Scientist: The surface this nanobody covers is mostly helical, with a few adjoining loops, and belongs to an MmcQ/YjbR family DNA-binding protein from Opitutaceae.

The target sequence is: MAATLTLVRRLALALPEVTERLCHGTPTFYVRKKLMLRMWEDGETLVCKLPMELRDTLIDEAPDVFSTTDHYRDYPTVLINLNAVSPSVLATRITAAWREVAPAKLVAQHPTLST

The starting nanobody is: QVQLVESGGGLVQAGGSLRLSCAASGRTDYLLGVGWFRQAPGKEREIVGAISLILDTTYYADSVRGRVTISRDYAQNTVYLQMNSLKPEDTAVYYCAASKSSFPSRLLRPSGEDYWGQGTQVTVSS

Computed backbone of the complex, before any changes:
Amino acid sequence: MAATLTLVRRLALALPEVTERLCHGTPTFYVRKKLMLRMWEDGETLVCKLPMELRDTLIDEAPDVFSTTDHYRDYPTVLINLNAVSPSVLATRITAAWREVAPAKLVAQHPTLST
Amino acid sequence: QVQLVESGGGLVQAGGSLRLSCAASGRTDYLLGVGWFRQAPGKEREIVGAISLILDTTYYADSVRGRVTISRDYAQNTVYLQMNSLKPEDTAVYYCAASKSSFPSRLLRPSGEDYWGQGTQVTVSS
């Protein structure tokens, strides 16, 4: 079954110090006030932080799941198609987004999530 | 870097089942795939099967198709190899490997950028 906003919320809010608020009218997730995830208005696309060098690899390997646009070209993000991504892949990407954005001290406090 | 630890091997009678585990630690967020390989004495290492960590799709070698299943537990960073209807020909050391490269073509051929476990022995008696 395709992923949903409900699943995104469940996965993101289970991570240490993650909060949700609206940003420009869409659900957006932060760790200590730094953006890690943002929903598009379509409810089917998730903007997800990641290392820039990993983005092109993910898009090349799974173009039905991962993409980008010219608008996001210079930002360290990937677009995730919630209709195509499996729950386990989504969980991996959301946890990795937390790890990428969270302060190093917070990441170090959670070794099962930090690596 | 990345450490992989296999477990679950042992001695089993033909027709039996075993579940092998491959637990990963370290910088696992860059890994794109995990594969299971085996090597019998005097033979070359061969792929058993693999899973894409970005698509959750699986590949199985013809010699084991229908008898093995690969699954993952993303919360524990663990990939499993369930083996059923075991035959004496399945006797081997089983290794997991993880790659920053795509499946299936790259995990069909070991490379220097892959991470390998130390292996777990599976022995199937007749």
């Amino acid at each position: 079954m395709a992923a949903t906003l409900t699943l995104v919320r469940r996965l993101a809010l289970a991570l240490p110090e993650v909060t949700e608020r609206l940003c420009h009218g869409t659900p957006t997730f932060y760790v200590r006030k730094k953006l890690m995830l943002r929903m598009w208005e379509d409810g089917e696309t998730l903007v997800c932080k990641l290392p820039m060098e990993l983005r092109d690899t993910l898009i090349d390997e799974a173009p039905d799941v991962f993409s980008t646009t010219d608008h996001y070209r210079d930002y360290p993000t990937v677009l995730i198609n919630l209709n195509a991504v499996s729950p386990s892949v989504l969980a991996t990407r959301i946890t990795a987004a937390w790890r990428e954005v969270a302060p190093a001290k917070l990441v170090a406090q959670h070794p099962t999530l930090s690596t | 870097q990345v450490q992989l630890v296999e477990s679950g091997g042992g001695l089993v009678q033909a027709g039996g089942s075993l579940r092998l585990s491959c637990a990963a630690s370290g910088r696992t967020d860059y890994l794109l795939g995990v594969g299971w390989f085996r090597q019998a004495p005097g033979k070359e290492r061969e792929i058993v099967g693999a899973i894409s960590l970005i698509l959750d799709t699986t590949y199985y070698a013809d010699s084991v198709r229908g008898r093995v299943t690969i699954s993952r537990d993303y919360a524990q960073n663990t990939v499993y190899l369930q083996m059923n209807s075991l035959k004496p020909e399945d006797t081997a050391v089983y290794y997991c490997a993880a790659s920053k490269s795509s499946f299936p073509s790259r995990l069909l051929r070991p490379s220097g950028e892959d991470y390998w476990g130390q292996g777990t022995q599976v022995t199937v008696s007749s």

Numbering runs sequentially along each chain, with no antibody scheme. How do the two meet?

Colleague: The structures are models, so every effect on binding is a prediction too. In CDR1, binder D29 pairs with target R99, Y30 rests on target P51 and L54, and L32 lies against target E61. In CDR2, I54 meets target E61 and A62, while D56 hydrogen-bonds to target S86 and S88. S102 in CDR3 bonds to target E61, and framework residues R72 and Y74 reach target T92 and A91, respectively.

Scientist: What does R27S+D29E do in CDR1?

Colleague: Predicted binding is weaker than for the starting design. Binder R27 has no lasting contact, whereas D29 makes a backbone hydrogen bond to target R93 besides its salt bridge. Glutamate keeps the charge but is longer and may fit less well. The mutant has no reliable modeled placement, though, and either change could be responsible.

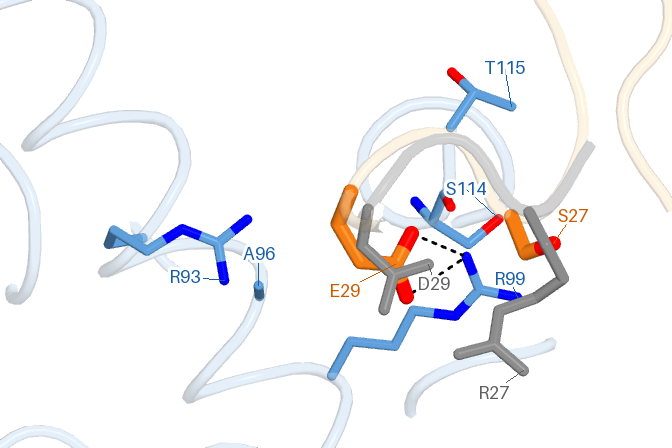
R27S+D29E near target R93, A96, R99 and T115, with old side chains gray, new ones orange and target residues blue. Here and below, any dashes link polar atoms that lie close in one sampled model; only those that persist from model to model count as bonds in the text.

Scientist: And L55G, in CDR2?

Colleague: It ranks lower. The leucine only grazes target A62, V65 and V89, and with glycine the binding arrangement becomes uncertain. Even a light hydrophobic contact may be useful, or glycine may loosen the loop.

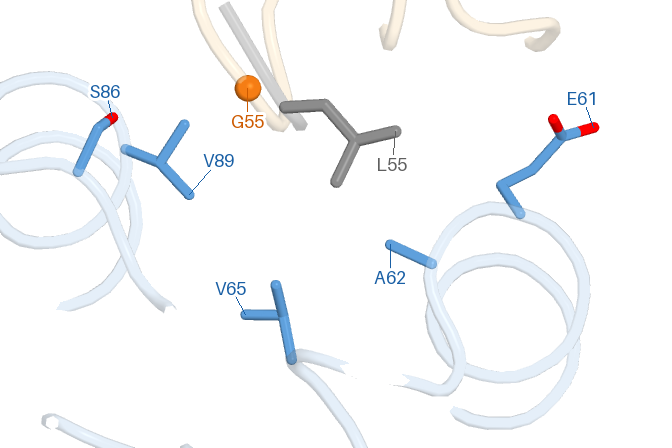
L55G beside target A62, V65 and V89.

Scientist: How does Y30H+L55W fare?

Colleague: This is a poorer predicted binder, with no trustworthy pose. Binder Y30 covers target P51 and L54 and hydrogen-bonds to target E53. Histidine offers a smaller, more polar ring, while tryptophan may be too bulky for the space L55 occupies. Their effects can't be separated.

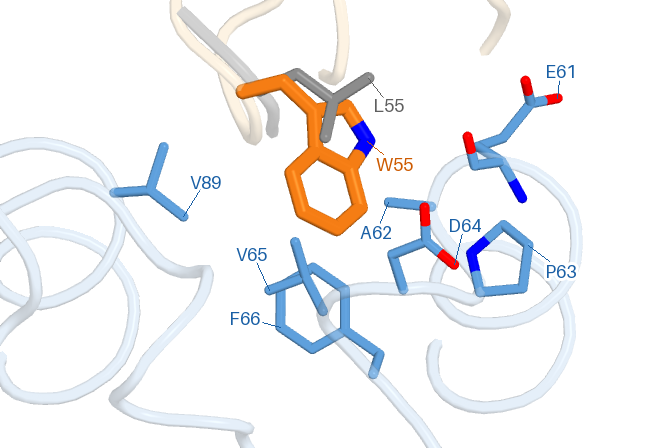
L55W, with the mutant laid onto the earlier design's pose, near target A62, V65, F66 and V89.

Scientist: What about L53G, also in CDR2?

Colleague: That is predicted to weaken binding, and the model can't settle on a placement. Binder L53 merely brushes target V89, so its contacts explain little. It may help hold the loop in shape.

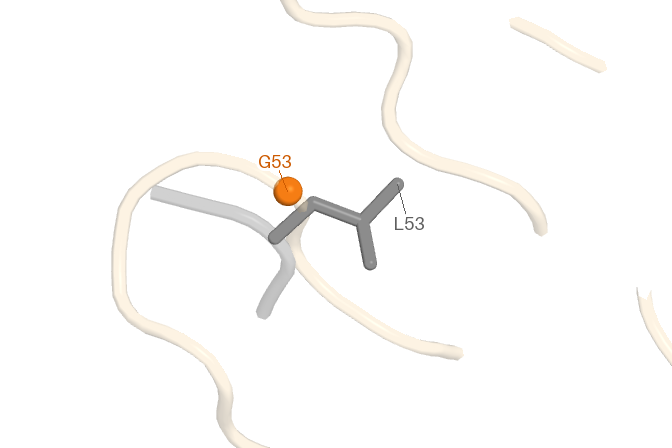
L53G, with no target residue close enough to be drawn.

Scientist: Suppose we combine G26N+D56M, in CDR1 and CDR2.

Colleague: The mutant ranks lower and its pose is uncertain. Binder G26 hardly meets target T115, but D56 hydrogen-bonds to target S86 and S88, which methionine is poorly equipped to do. That is a plausible cost, although replacing glycine could also strain CDR1.

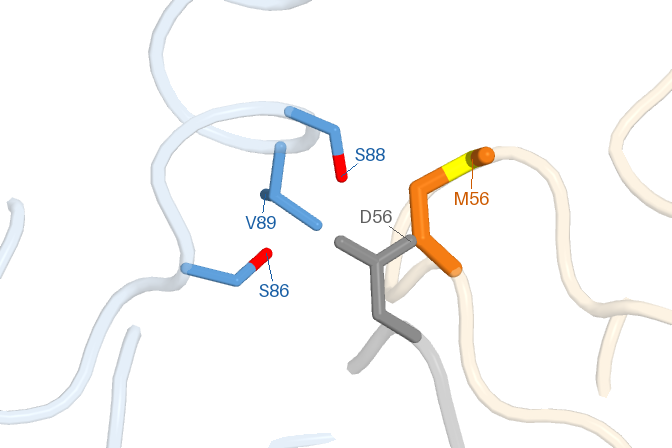
D56M beside target S86, S88 and V89.

Scientist: What happens with R27Y+Y30F?

Colleague: Predicted binding is much stronger, making this the best design so far. Binder Y27 lightly touches target P51, where arginine had no steady partner. F30 gives up tyrosine's bond to target E53 and only skims target L54. Elsewhere, binder L32 gains packing on target L58, and S101 and the S102 backbone gain hydrogen bonds to target E61, though D56 loses its packing on target S86. The benefit may come from a reseating of the loops, and neither change can be credited alone.

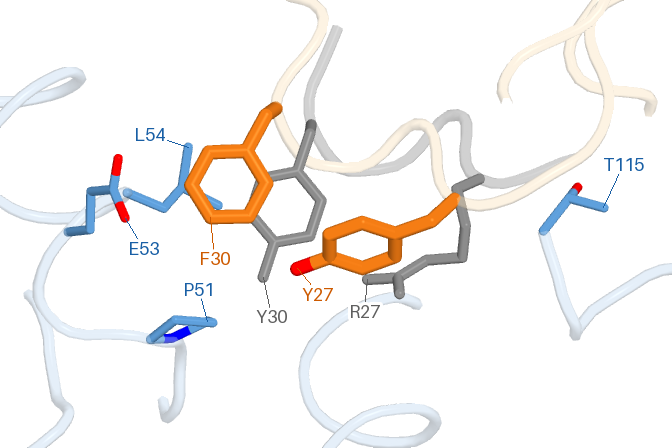
R27Y+Y30F near target P51, E53, L54 and T115.

Scientist: With both carried forward, what does K100H do in CDR3?

Colleague: It ranks far below the best design so far. Lysine and histidine both make only glancing contact with target T57 and E61, and binder F30 even gains packing on target P51, so the contacts don't explain it. Lysine's positive charge may suit this acidic area.

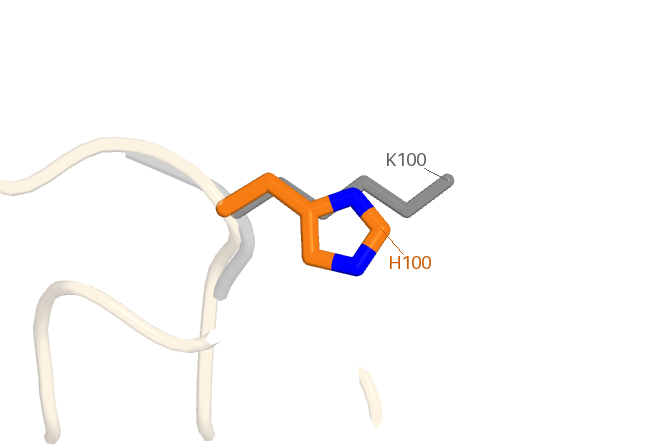
K100H, with no target residue near enough to be shown.

Scientist: And L32Y+D56T, in CDR1 and CDR2?

Colleague: That makes a much poorer predicted binder, lacking a dependable pose. Binder L32 sits against target L58, where tyrosine may be too large. Threonine can form hydrogen bonds but may not reproduce the one from D56 to target S86. Either could account for the drop.

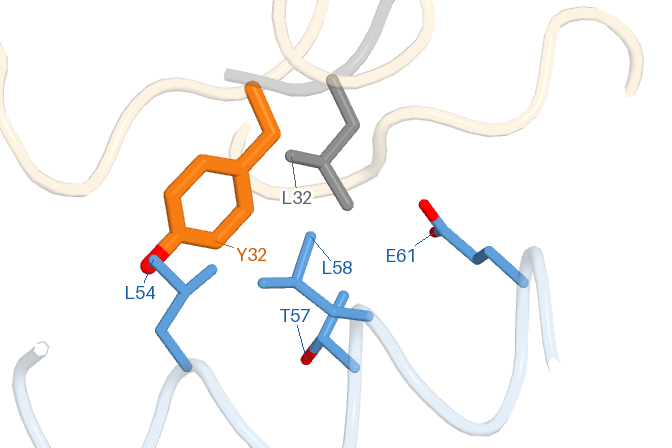
L32Y beside target L54, T57, L58 and E61.

Scientist: What about F103R, in CDR3?

Colleague: It is predicted to strengthen binding and becomes the best design so far. Phenylalanine simply leans on target E61. Arginine keeps that packing, forms salt bridges with target D60 and E61, and hydrogen-bonds to the D60 backbone. Matching this acidic patch apparently outweighs losing binder T28's bond to target T115 and I54's packing on target E61.

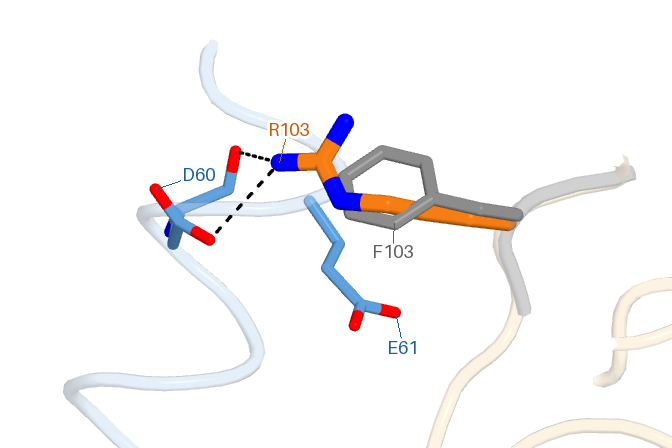
F103R beside target D60 and E61.

Scientist: Starting from that design, what does R103S give?

Colleague: Weaker predicted binding. Serine scarcely reaches target E61, and arginine's salt bridges and backbone bond disappear. Binder T28 recovers its bond to target T115, but a short, neutral side chain seems a poor substitute here, so R103 stays.

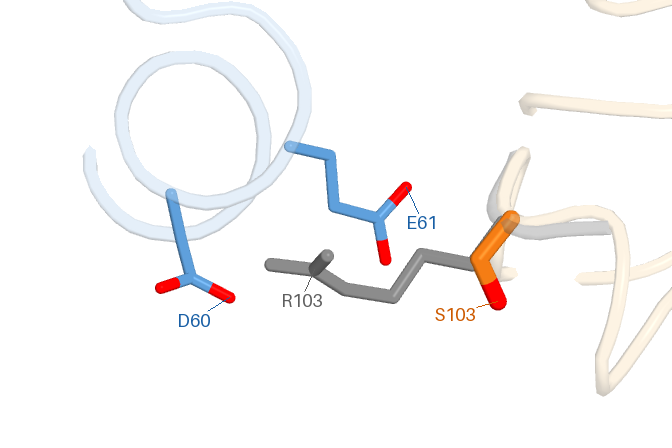
R103S beside target D60 and E61.

Scientist: How about D56Y+S102G, in CDR2 and CDR3?

Colleague: The mutant ranks much lower. Binder Y56 trades the hydrogen bond to target S86 for packing on target S88. G102 keeps the backbone bond to target E61 but has no hydroxyl to offer it, and R103 loses its salt bridge to that glutamate. Other contacts shift both ways. The polar losses probably matter, but this pair can't show which matters more.

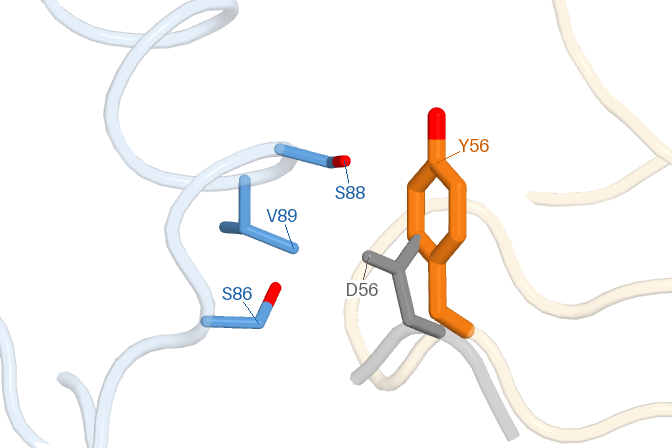
D56Y beside target S86, S88 and V89.

Scientist: And D29L+L32Y, both in CDR1?

Colleague: Predicted binding is far weaker, and no placement is convincing. In the best design so far, binder D29 contacts target R93, A96 and R99, while L32 nestles against target L54, T57 and L58. Both mutants containing L32Y fare badly, which suggests crowding, but that change never appears alone.

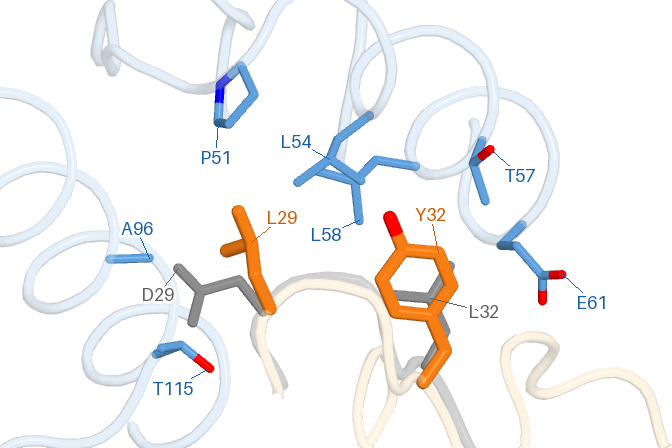
D29L+L32Y near target P51, L54, T57, L58 and A96.

Scientist: What does S101A do in CDR3?

Colleague: It is predicted to weaken binding greatly. Alanine lacks the hydroxyl that bonds to target E61 and barely contacts it. Binder F30 and I54 gain some packing, but D29 loses its backbone bond to target R93 and L32 leaves target T57. That small hydroxyl may help position the wider interface.

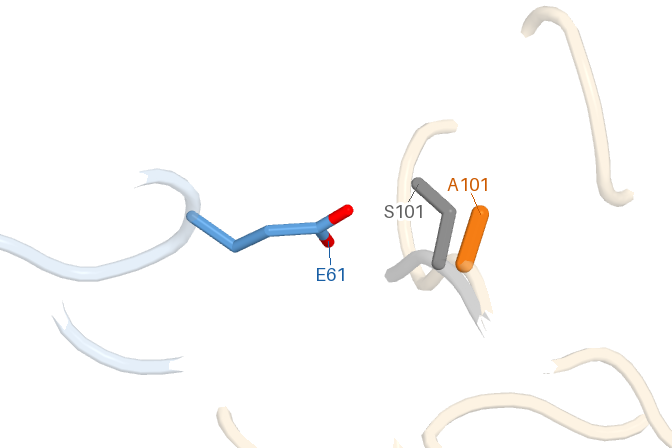
S101A beside target E61.

Scientist: What if the change is R103D?

Colleague: It is a far poorer predicted binder. Aspartate only grazes target E61 and replaces none of arginine's bonds to that residue or to target D60. It also puts negative charge beside two acids, and repulsion could explain why it costs more than serine does.

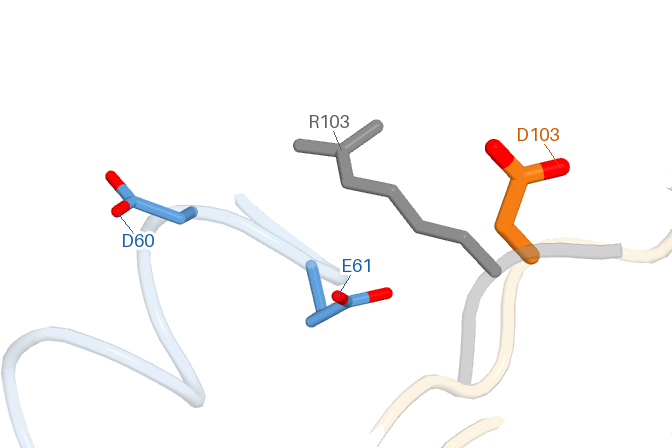
R103D beside target D60 and E61.

Scientist: And D29T, in CDR1?

Colleague: This ranks higher and is now the best design so far. Threonine gives up the salt bridge to target R99 and packing on target A96, but keeps the backbone bond to target R93 and packs against target P51. Binder Y27 now packs on and hydrogen-bonds to target E100, and F30 gains contact with target E53. So the salt bridge is dispensable. A compact, neutral residue may let the loop settle better near those glutamates.

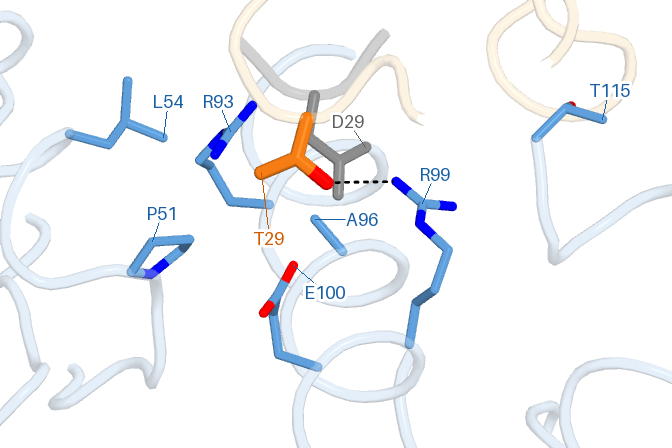
D29T among target P51, R93, A96, R99 and E100.

Scientist: With T29 kept, how does S102F fare in CDR3?

Colleague: Predicted binding is much weaker. Serine bonds to target E61 through both backbone and side chain, whereas phenylalanine finds no stable contact. Binder L32, I54 and R72 also lose contacts with target L54, A62 and S88, respectively. As with glycine here, the hydroxyl is gone, and the bulky ring may also displace the loop.

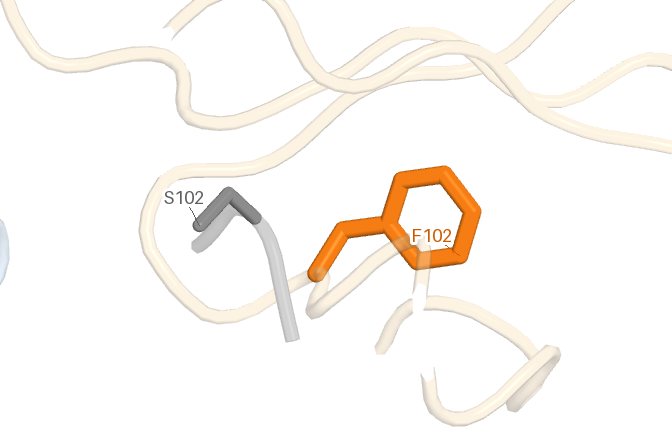
S102F, with the old binder laid onto the new pose and no target residue close enough to be drawn.

Scientist: What does D56Y do by itself?

Colleague: It ranks far lower. Tyrosine packs on target S88 and V89 and hydrogen-bonds to target T92, but the bond to target S86 is lost. Binder T29 swaps its backbone bond to target R93 for a bond to target E100, while I54 and R72 lose contacts with target A62 and S88, respectively. The ring seems to gain local contacts at the expense of the overall fit.

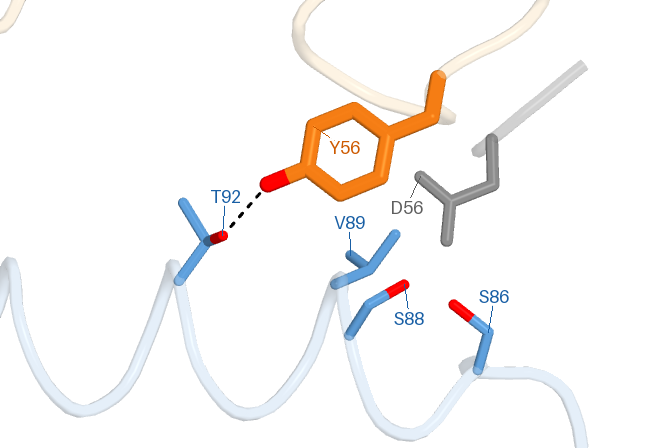
D56Y beside target S86, S88, V89 and T92.

Scientist: Which design comes out best overall?

Colleague: The one carrying R27Y+D29T+Y30F+F103R. It is a far better predicted binder than the start, and its interface is modeled with confidence.

Its sequence is: QVQLVESGGGLVQAGGSLRLSCAASGYTTFLLGVGWFRQAPGKEREIVGAISLILDTTYYADSVRGRVTISRDYAQNTVYLQMNSLKPEDTAVYYCAASKSSRPSRLLRPSGEDYWGQGTQVTVSS

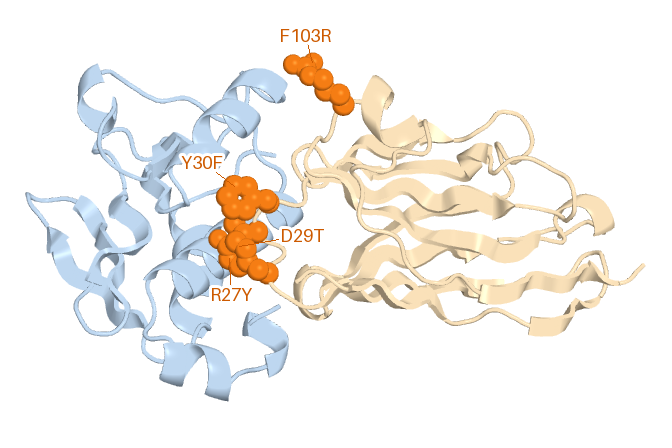
The whole final complex, with the target pale blue, the binder pale orange and side chains that differ from the start as orange spheres.

Scientist: So what does this target want from a binder?

Colleague: The predictions favor hydrogen-bond donors and positive charge facing target D60 and E61. That means small hydroxyl side chains at binder 101 and 102, and arginine at 103, which in the final model pairs with D60 and packs on E61.

Next to that, they favor hydrophobic cover for the stretch from target P51 to F66, supplied by binder F30, L32, I54 and L55. Compact, neutral T29 sits on target P51, and Y27 meets target E100, although Y27 and F30 are supported only as a pair. Aspartate at binder 56 suits target S86, as every mutant replacing it ranks lower. Framework R72, Y74 and N77 complete the modeled interface at target S88, A91, T92 and T115, but their importance is untested.

The predictions argue against acid at binder 103, alanine at 101, bulky rings at 56 or 102 and, less certainly, tyrosine at 32. They also disfavor glycine at 53 or 55 and histidine at 100, so even residues that hardly touch the target can be worth keeping.